The target was an IS30 family transposase from Spiroplasma.

Target sequence: MLYFKNKKIKTKNGEKNDNRGVLLNIRDYKHFLNDYGDDLNFSGIWEMDTIDCGNFYLLVLVNRNSKIIFYDILFSKKASIVLTILMKMINQIGISKFSCILTDRGKEFYRWKIIEKHFKIRVYFCDAGKPRQKALVERINRDIRRWLGKNESLINIRSRLKPILDILNNTIRPCLENFTSRQYFKKIFSN

Starting minibinder: FNEEEQKKADELDEEFKKLLRRLTGSDSSDDDEDVNIDGISEEDFKKILKMIKKMYKFLEKFLQ

Here is the predicted structure of the unmutated complex.
Amino acid sequence: MLYFKNKKIKTKNGEKNDNRGVLLNIRDYKHFLNDYGDDLNFSGIWEMDTIDCGNFYLLVLVNRNSKIIFYDILFSKKASIVLTILMKMINQIGISKFSCILTDRGKEFYRWKIIEKHFKIRVYFCDAGKPRQKALVERINRDIRRWLGKNESLINIRSRLKPILDILNNTIRPCLENFTSRQYFKKIFSN
Amino acid sequence: FNEEEQKKADELDEEFKKLLRRLTGSDSSDDDEDVNIDGISEEDFKKILKMIKKMYKFLEKFLQ
């Protein structure tokens, strides 16, 4: 039984999945585990997410090994804007520090192939509804939201967020050999 | 973004999407925004990068 409107014939018959914004030919979490799953020595693995702050969003990148946090402000989650800011962040952090990015399947990340072609890095997508696959960035997002839950309207958003991230990035962490995240980040990429 | 800034962002986003559709041959009306760029030339990919630079110049004034 075939009902189509427009060009949706390629969808499997009887499938009821929400197919708005379906990603095509992605590297899923299984691919990520095959490439990186057993080796804690990969230093270029980044988790990415956006944080909804009401009047704006944050694009957040966290390095898995060092737990260093980088962010930038998004005034919109349009995929072209997220792409533009992500490219800015990768250039500022340094392309050589990236092997891959692990993110969710949000529509804001649908320009991912441009990132892969331009920078020669891999983008991997967590399975739908599996937030533990990005547990580090999810915890950091919760911490940032706690600060922003004071609901201040920010005219100079960067000056209000900078102290928060300076604290997080410059706290000594026993799991990082008693280095801060920033110190550990420099250590693992200084060779 | 105020209302004018959001409108400009929407215009640039539409310009970007039109460029992608033209370069990839994608059907535009019901298309998903995840398009395949693997077959485009290096020269055409440079056009995508120029459009991203144009978007960045618009966004730059809000990043200070």

All structures and outcomes here came from computational predictions of the complex, and none was measured.

## Round 1: I40W/I52T

Binder I40, in a loop, only grazed target K117, while I52 on helix 2 lay against target L83, T84 and M87. I40W/I52T came out far behind the starting design in the prediction, so the start remained the template. W40 stayed marginal, and T52 kept target L83 and M87 but lost T84. A smaller, polar side chain probably suited this largely nonpolar patch poorly, although the bulky tryptophan may have contributed.

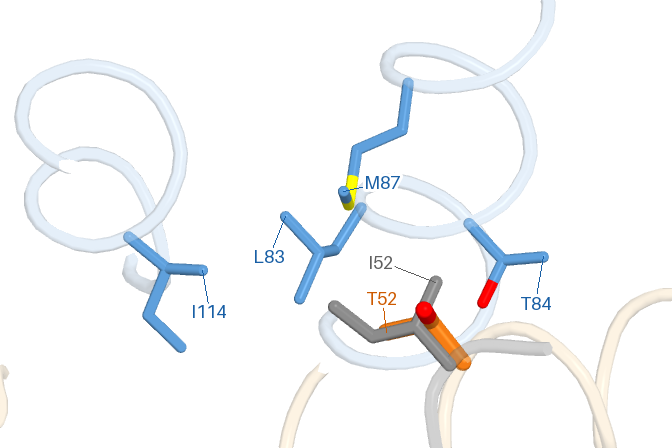
Binder I52T beside target L83, T84, M87 and I114, with the old side chain in gray, the new one in orange and target residues in blue. These views use one predicted model apiece and draw its polar contacts as dashes; the text goes by what most predictions agree on, which may be fewer bonds.

## Round 2: D13T/F45S

On helix 1, binder D13 touched target K78 and hydrogen-bonded to S80; on helix 2, binder F45 covered target I114, K117 and H118. D13T/F45S was predicted to be severely damaging. Both new side chains made only glancing contacts. The loss of a hydrogen bond, of aromatic packing or of both could explain the result.

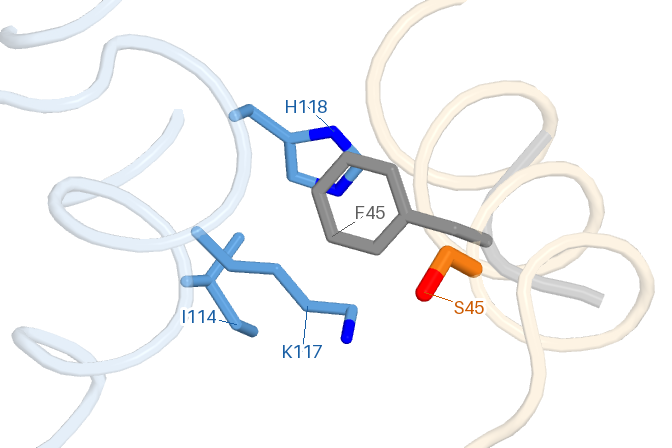
Binder F45S with target I114, K117 and H118.

## Round 3: D10I/L49F

Binder D10 on helix 1 formed a salt bridge with target K78, and L49 on helix 2 rested against target H118. D10I/L49F was computed to be unfavorable. I10 scarcely reached the lysine, which paired with binder D13 instead. F49 added target M87, while binder F62 lost target F75. The new contacts apparently did not make up for those given up.

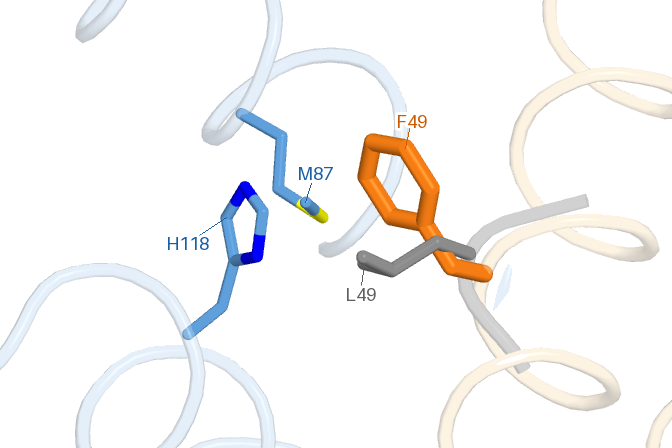
Binder L49F with target M87 and H118.

## Round 4: F16D/D38Q

Binder F16 on helix 1 sat among target S80, L83, R111 and I114, whereas binder loop residue D38 had no consistent partner. F16D/D38Q fell far behind in the prediction. The variant could not be placed reliably on the target, leaving its contacts unknown. Putting a charge where an aromatic ring had met nonpolar side chains was the likelier cause.

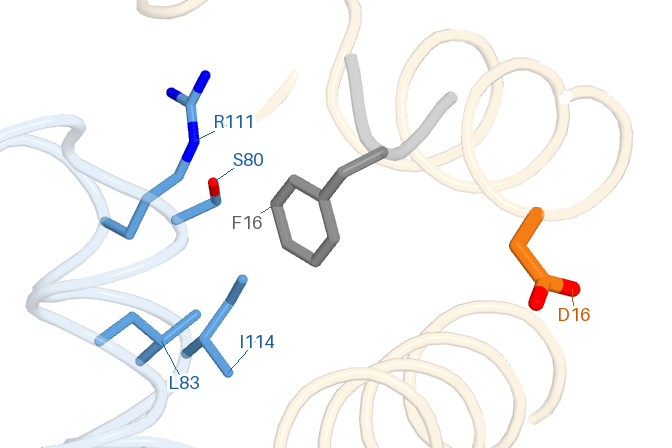
Binder F16D, laid onto the template's pose, with target S80, L83, R111 and I114.

## Round 5: F16E/F45D

F16E/F45D put acids in place of the two binder phenylalanines that shared target I114. The pair was computed to be strongly unfavorable. E16 kept target S80 and formed a salt bridge with R111, but lost L83 and I114; D45 retained only target K117. Even beside basic target residues, complementary charge seemed a poor replacement for broad nonpolar contact.

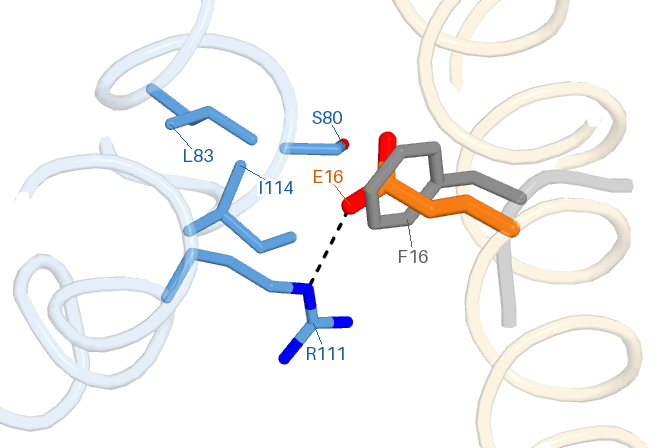
Binder F16E with target S80, L83, R111 and I114.

## Round 6: D34Q/F45W

Binder loop residue D34 touched target L23 and hydrogen-bonded to W112 and the L24 backbone, while binder F45 lay across target I114, K117 and H118. D34Q/F45W was predicted to be tolerated, with no gain, and the template stood. Q34 lost the backbone bond but kept its other partners. W45 preserved the phenylalanine's contacts, though binder I48 and L49 lost theirs. Set against serine and aspartate, this suggested that position 45 suited a large aromatic side chain.

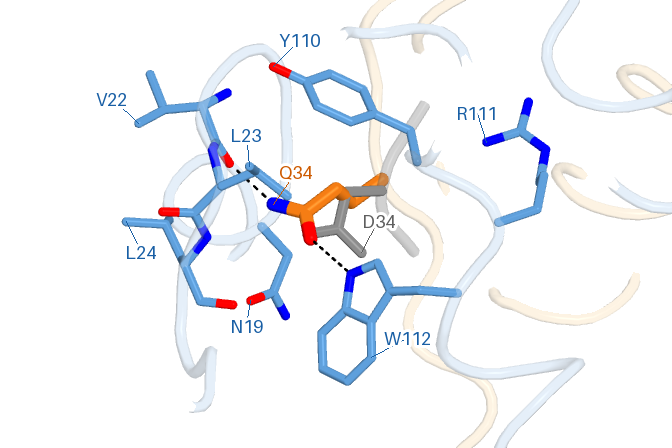
Binder D34Q with target N19, V22, L23, L24, Y110, R111 and W112.

## Round 7: E33V/Y56L

Binder E33 in the central loop hydrogen-bonded through its backbone to target R111, and Y56 on helix 2 leaned on target T84 and K88. E33V/Y56L came out ahead in the prediction and became the template. V33 kept the backbone bond and added packing against target R20, while L56 met the same partners as the tyrosine. Valine may have suited the arginine's nonpolar stem, or leucine may have fitted more compactly; their effects were not separated.

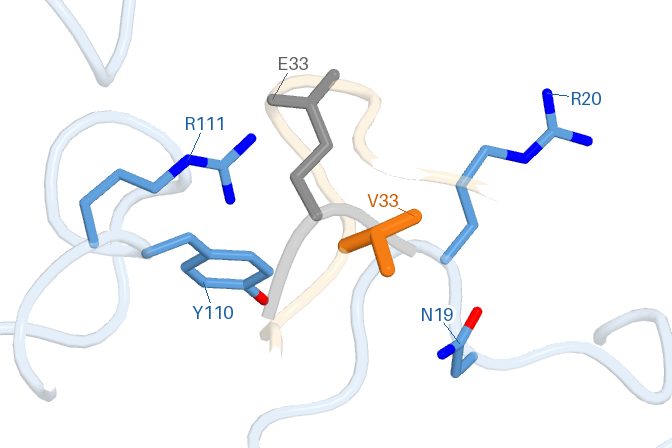
Binder E33V with target N19, R20, Y110 and R111.

## Round 8: D27W/L59Y

Binder loop residue D27 made no lasting contact, while L59 on helix 2 nestled among target F75, I81, T84 and I85. D27W/L59Y was predicted to be damaging relative to the new template. W27 found no partner, Y59 lost target I85, and binder M55 lost target T84. Tyrosine may have been too large or polar for this patch, though replacing the loop's aspartate could also have mattered.

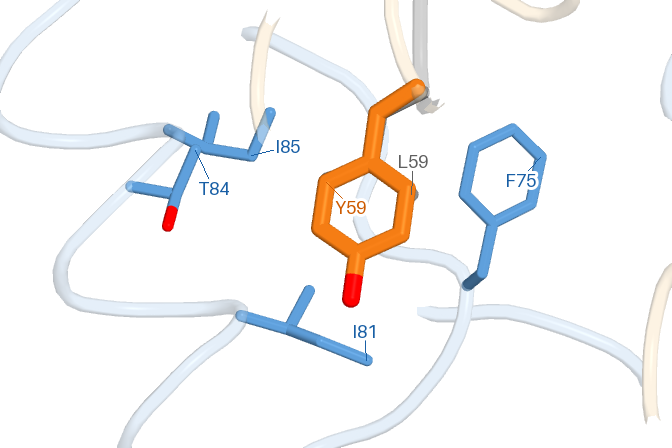
Binder L59Y with target F75, I81, T84 and I85.

## Round 9: D13Y/L63D

Binder D13 engaged target K78 and S80. Near the binder's C terminus, L63 touched target I73 and made a backbone hydrogen bond to R158. The prediction put D13Y/L63D far behind. Y13 still touched both partners but lost the hydrogen bond to target S80. D63 formed salt bridges with target K88 and R158, yet gave up I73 and sat close to the acidic D72. Repulsion and the lost interactions plausibly outweighed the new charge pairs.

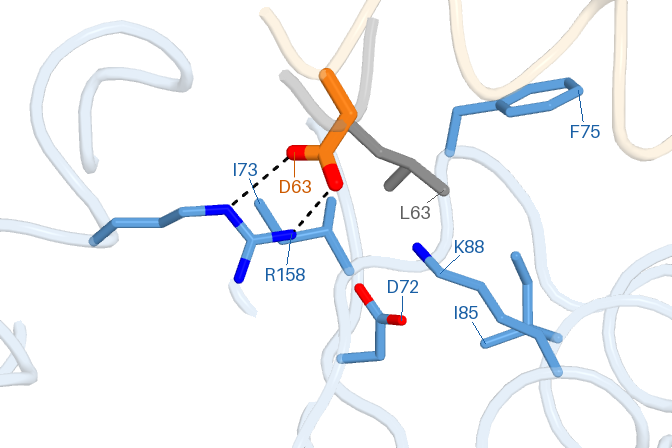
Binder L63D with target D72, I73, F75, I85, K88 and R158.

## Round 10: F1I/L56M

The binder's N-terminal F1 lay against target F75, and its L56 against target T84 and K88. F1I/L56M came out level in the prediction and was not carried forward. Both replacements kept the same partners, suggesting that these sites accepted nonpolar side chains of more than one shape.

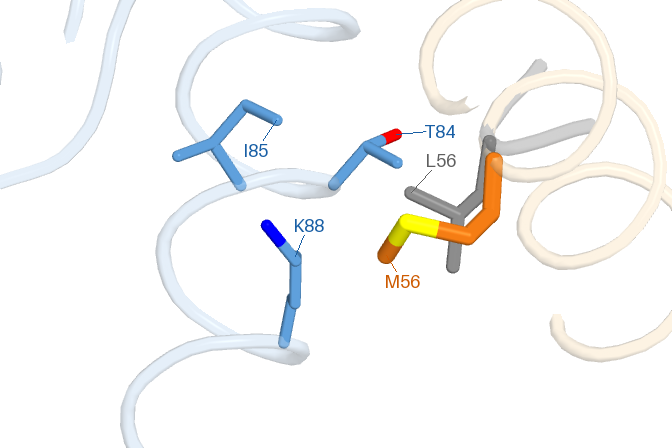
Binder L56M with target T84, I85 and K88.

## Round 11: D27F/L56Y

D27F/L56Y changed the binder's unengaged loop aspartate and restored tyrosine where leucine touched target T84 and K88. It was computed to be unfavorable. F27 found no stable partner, Y56 kept the leucine's contacts, and binder L63 shifted from target I73 back to I85. This fitted a preference for leucine over tyrosine at 56, but both variants with an aromatic residue at 27 had now fallen behind, so either substitution could have been responsible.

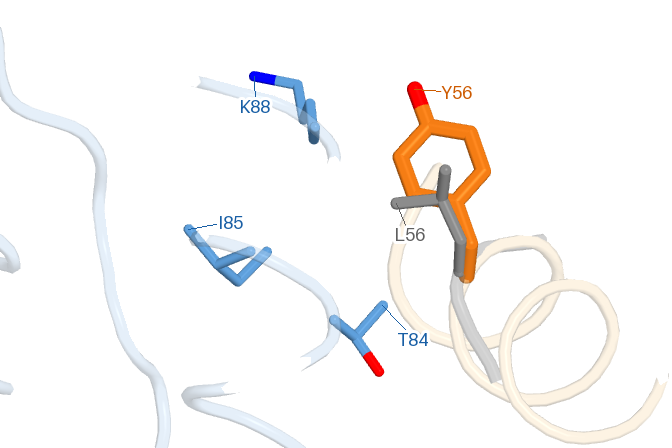
Binder L56Y with target T84, I85 and K88.

## Round 12: S28N/S29V

In the binder's central loop, S28 had no regular contact and S29 hydrogen-bonded through its backbone to target R111. S28N/S29V was predicted to be advantageous, and both substitutions joined the template. N28 only brushed target N17 and R20, and V29 kept the backbone bond. The clearer gains lay next door: binder D30 settled against target R20, and binder D31 gained a salt bridge with target R111 and a hydrogen bond to the A79 backbone. The pair probably favored a loop shape that presented these acids better.

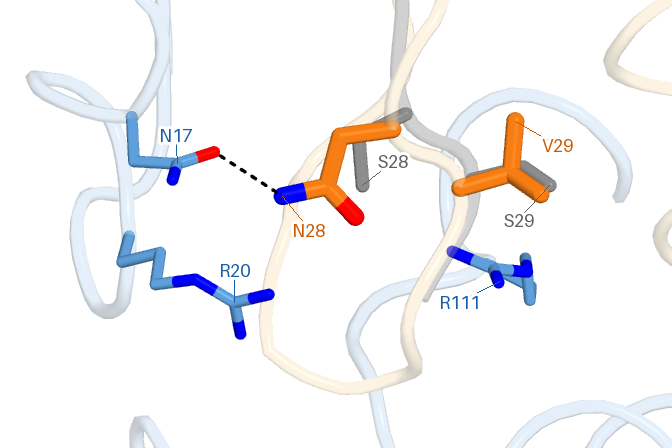
Binder S28N/S29V with target N17, R20 and R111.

## Round 13: N36Y/I37K

Further along the binder's loop, N36 skimmed target K113, and I37 sat against target K113, I114 and K117. N36Y/I37K was computed to be highly unfavorable. Y36 lay against target K113 and K117 and hydrogen-bonded to E116 and the K117 backbone, but K37 held no contact. Binder D30 also lost target R20 as the loop's contacts rearranged. A lysine facing two target lysines may have dislodged a nonpolar anchor that the tyrosine could not replace.

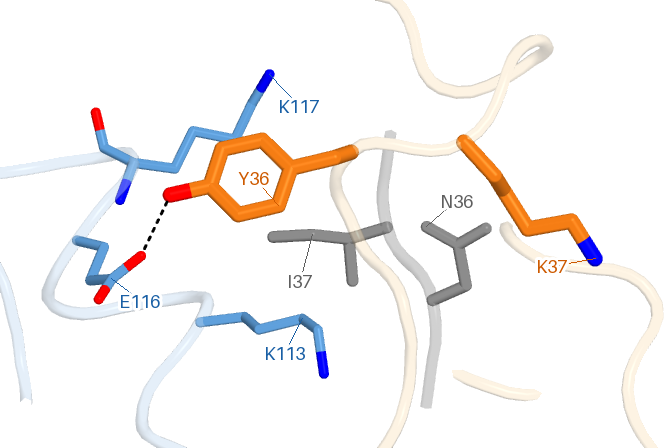
Binder N36Y/I37K, with the template laid onto the new pose, beside target K113, E116 and K117.

## Round 14: I37V/L63M

I37V/L63M shortened the binder isoleucine facing target K113, I114 and K117 and replaced the leucine on target I73. It came out behind in the prediction. V37 kept the same partners, while M63 traded target I73 for D72, F75, I85 and K88 and retained its backbone bond to R158. Elsewhere, binder D31 lost target A79 and binder M55 lost target S80. These mixed changes did not single out a cause.

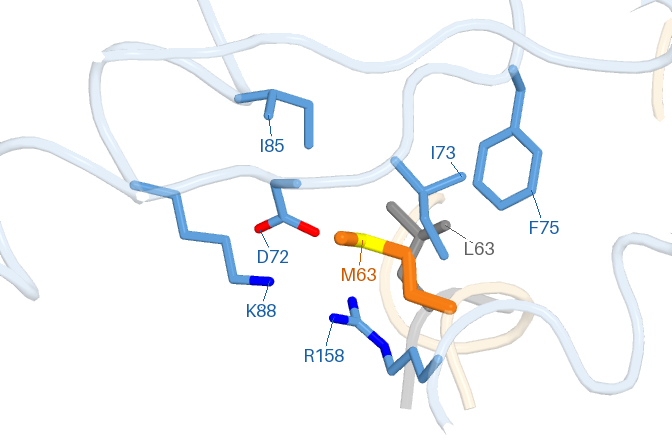
Binder L63M with target D72, I73, F75, I85, K88 and R158.

## Round 15: A9F/M55I

Binder A9 on helix 1 touched target F75, and M55 on helix 2 spanned target S80, I81 and T84. A9F/M55I was predicted to be damaging. F9 met target K78 and I81 instead of F75, I55 reached only target T84, and binder D10 lost its salt bridge to target K78. The branched isoleucine probably lacked methionine's reach, although the new ring may also have disturbed the lysine.

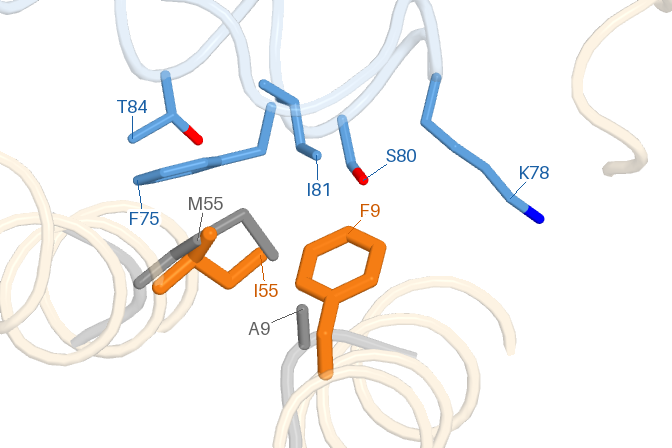
Binder A9F/M55I with target F75, K78, S80, I81 and T84.

## Round 16: S26N/K46Q

Neither binder S26 in the loop nor K46 on helix 2 consistently met the target. S26N/K46Q was computed to be neutral, leaving the template unchanged. The new residues were equally unengaged, which probably explained why these polar exchanges mattered so little.

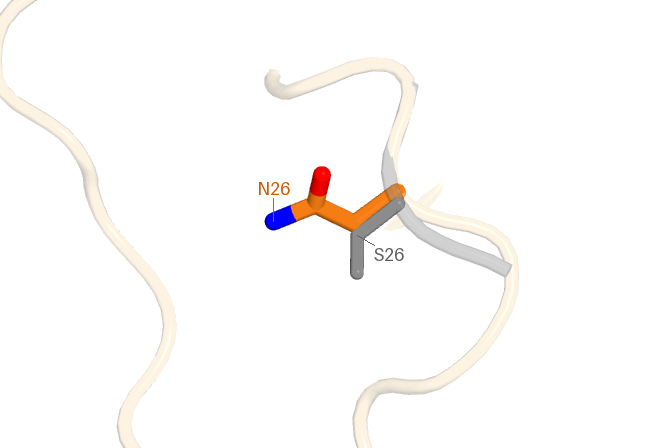
Binder S26N, with no target residue close enough to be drawn.

## Round 17: A9F/F62L

A9F/F62L again enlarged the binder alanine beside target F75, and also replaced a helix 2 phenylalanine that only grazed target L154. The pair was predicted to be tolerated but did not displace the template. F9 lay against target I81, and L62 had no persistent contact. A ring at position 9 could apparently be accommodated, which pointed toward M55I as the likelier liability in round 15 without proving it.

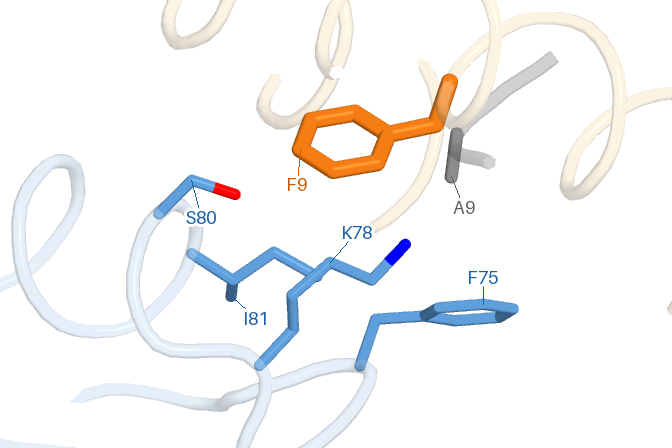
Binder A9F with target F75, K78, S80 and I81.

## Round 18: L20F/E60R

Binder L20 on helix 1 rested on target R111, and E60 on helix 2 lightly touched target K88. L20F/E60R landed far behind in the prediction. F20 added target I114 and R60 found no partner, while binder D31 lost its salt bridge to target R111 and binder V33 lost target R20. The larger ring may have displaced the loop, and an arginine near target K88 may have added repulsion.

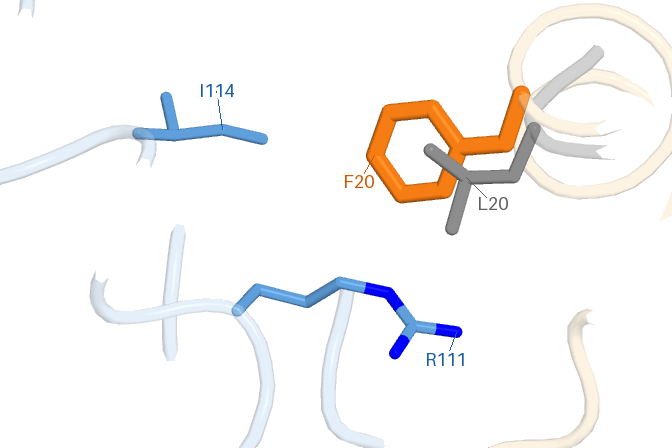
Binder L20F with target R111 and I114.

## The final design

The best design was the round 12 template, carrying S28N/S29V/E33V/Y56L. It came out far ahead of the start in the prediction, with a confidently modelled interface.

Final sequence: FNEEEQKKADELDEEFKKLLRRLTGSDNVDDDVDVNIDGISEEDFKKILKMIKKMLKFLEKFLQ

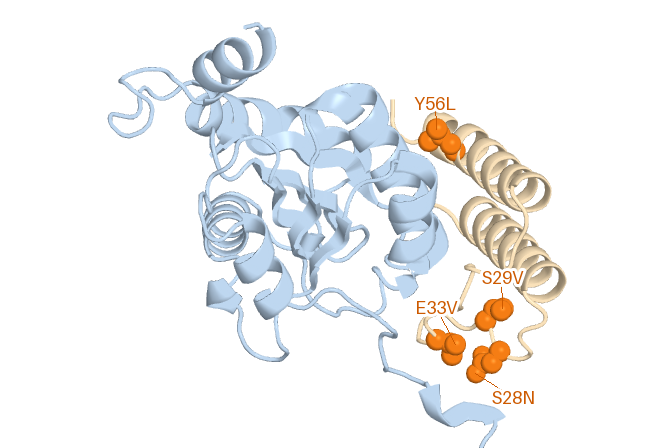
The final complex, with the target in pale blue, the binder in pale orange and the side chains that differ from the start as orange spheres.

## What the target wanted

The predictions favored nonpolar packing supported by well-placed acids, although paired substitutions left each position's role an inference. The packing came from aromatic residues at binder 16 and 45, isoleucine at 37 and 52, methionine at 55, and leucine at 20, 56, 59 and 63. These mainly covered the target's helical surfaces at S80–K88 and R111–H118, along with I73 and F75. Tryptophan at binder 45 and methionine at 56 were tolerated.

Aspartates at binder 10 and 13 suited target K78, with the latter also bonding to target S80. In the loop, binder D30, D31, D32 and D34 paired among them with target R20, R111 and K113, while the backbones of binder V29 and V33 held target R111.

The predictions disfavored variants with small polar or charged residues at binder 16, 37, 45, 52 or 63, even when new salt bridges formed. They also went against variants that removed the acid at 10 or 13, or placed an aromatic ring at 20, 27 or 59. What they favored were modest changes that kept the nonpolar anchors and brought the acidic loop into fuller contact with the target's arginines.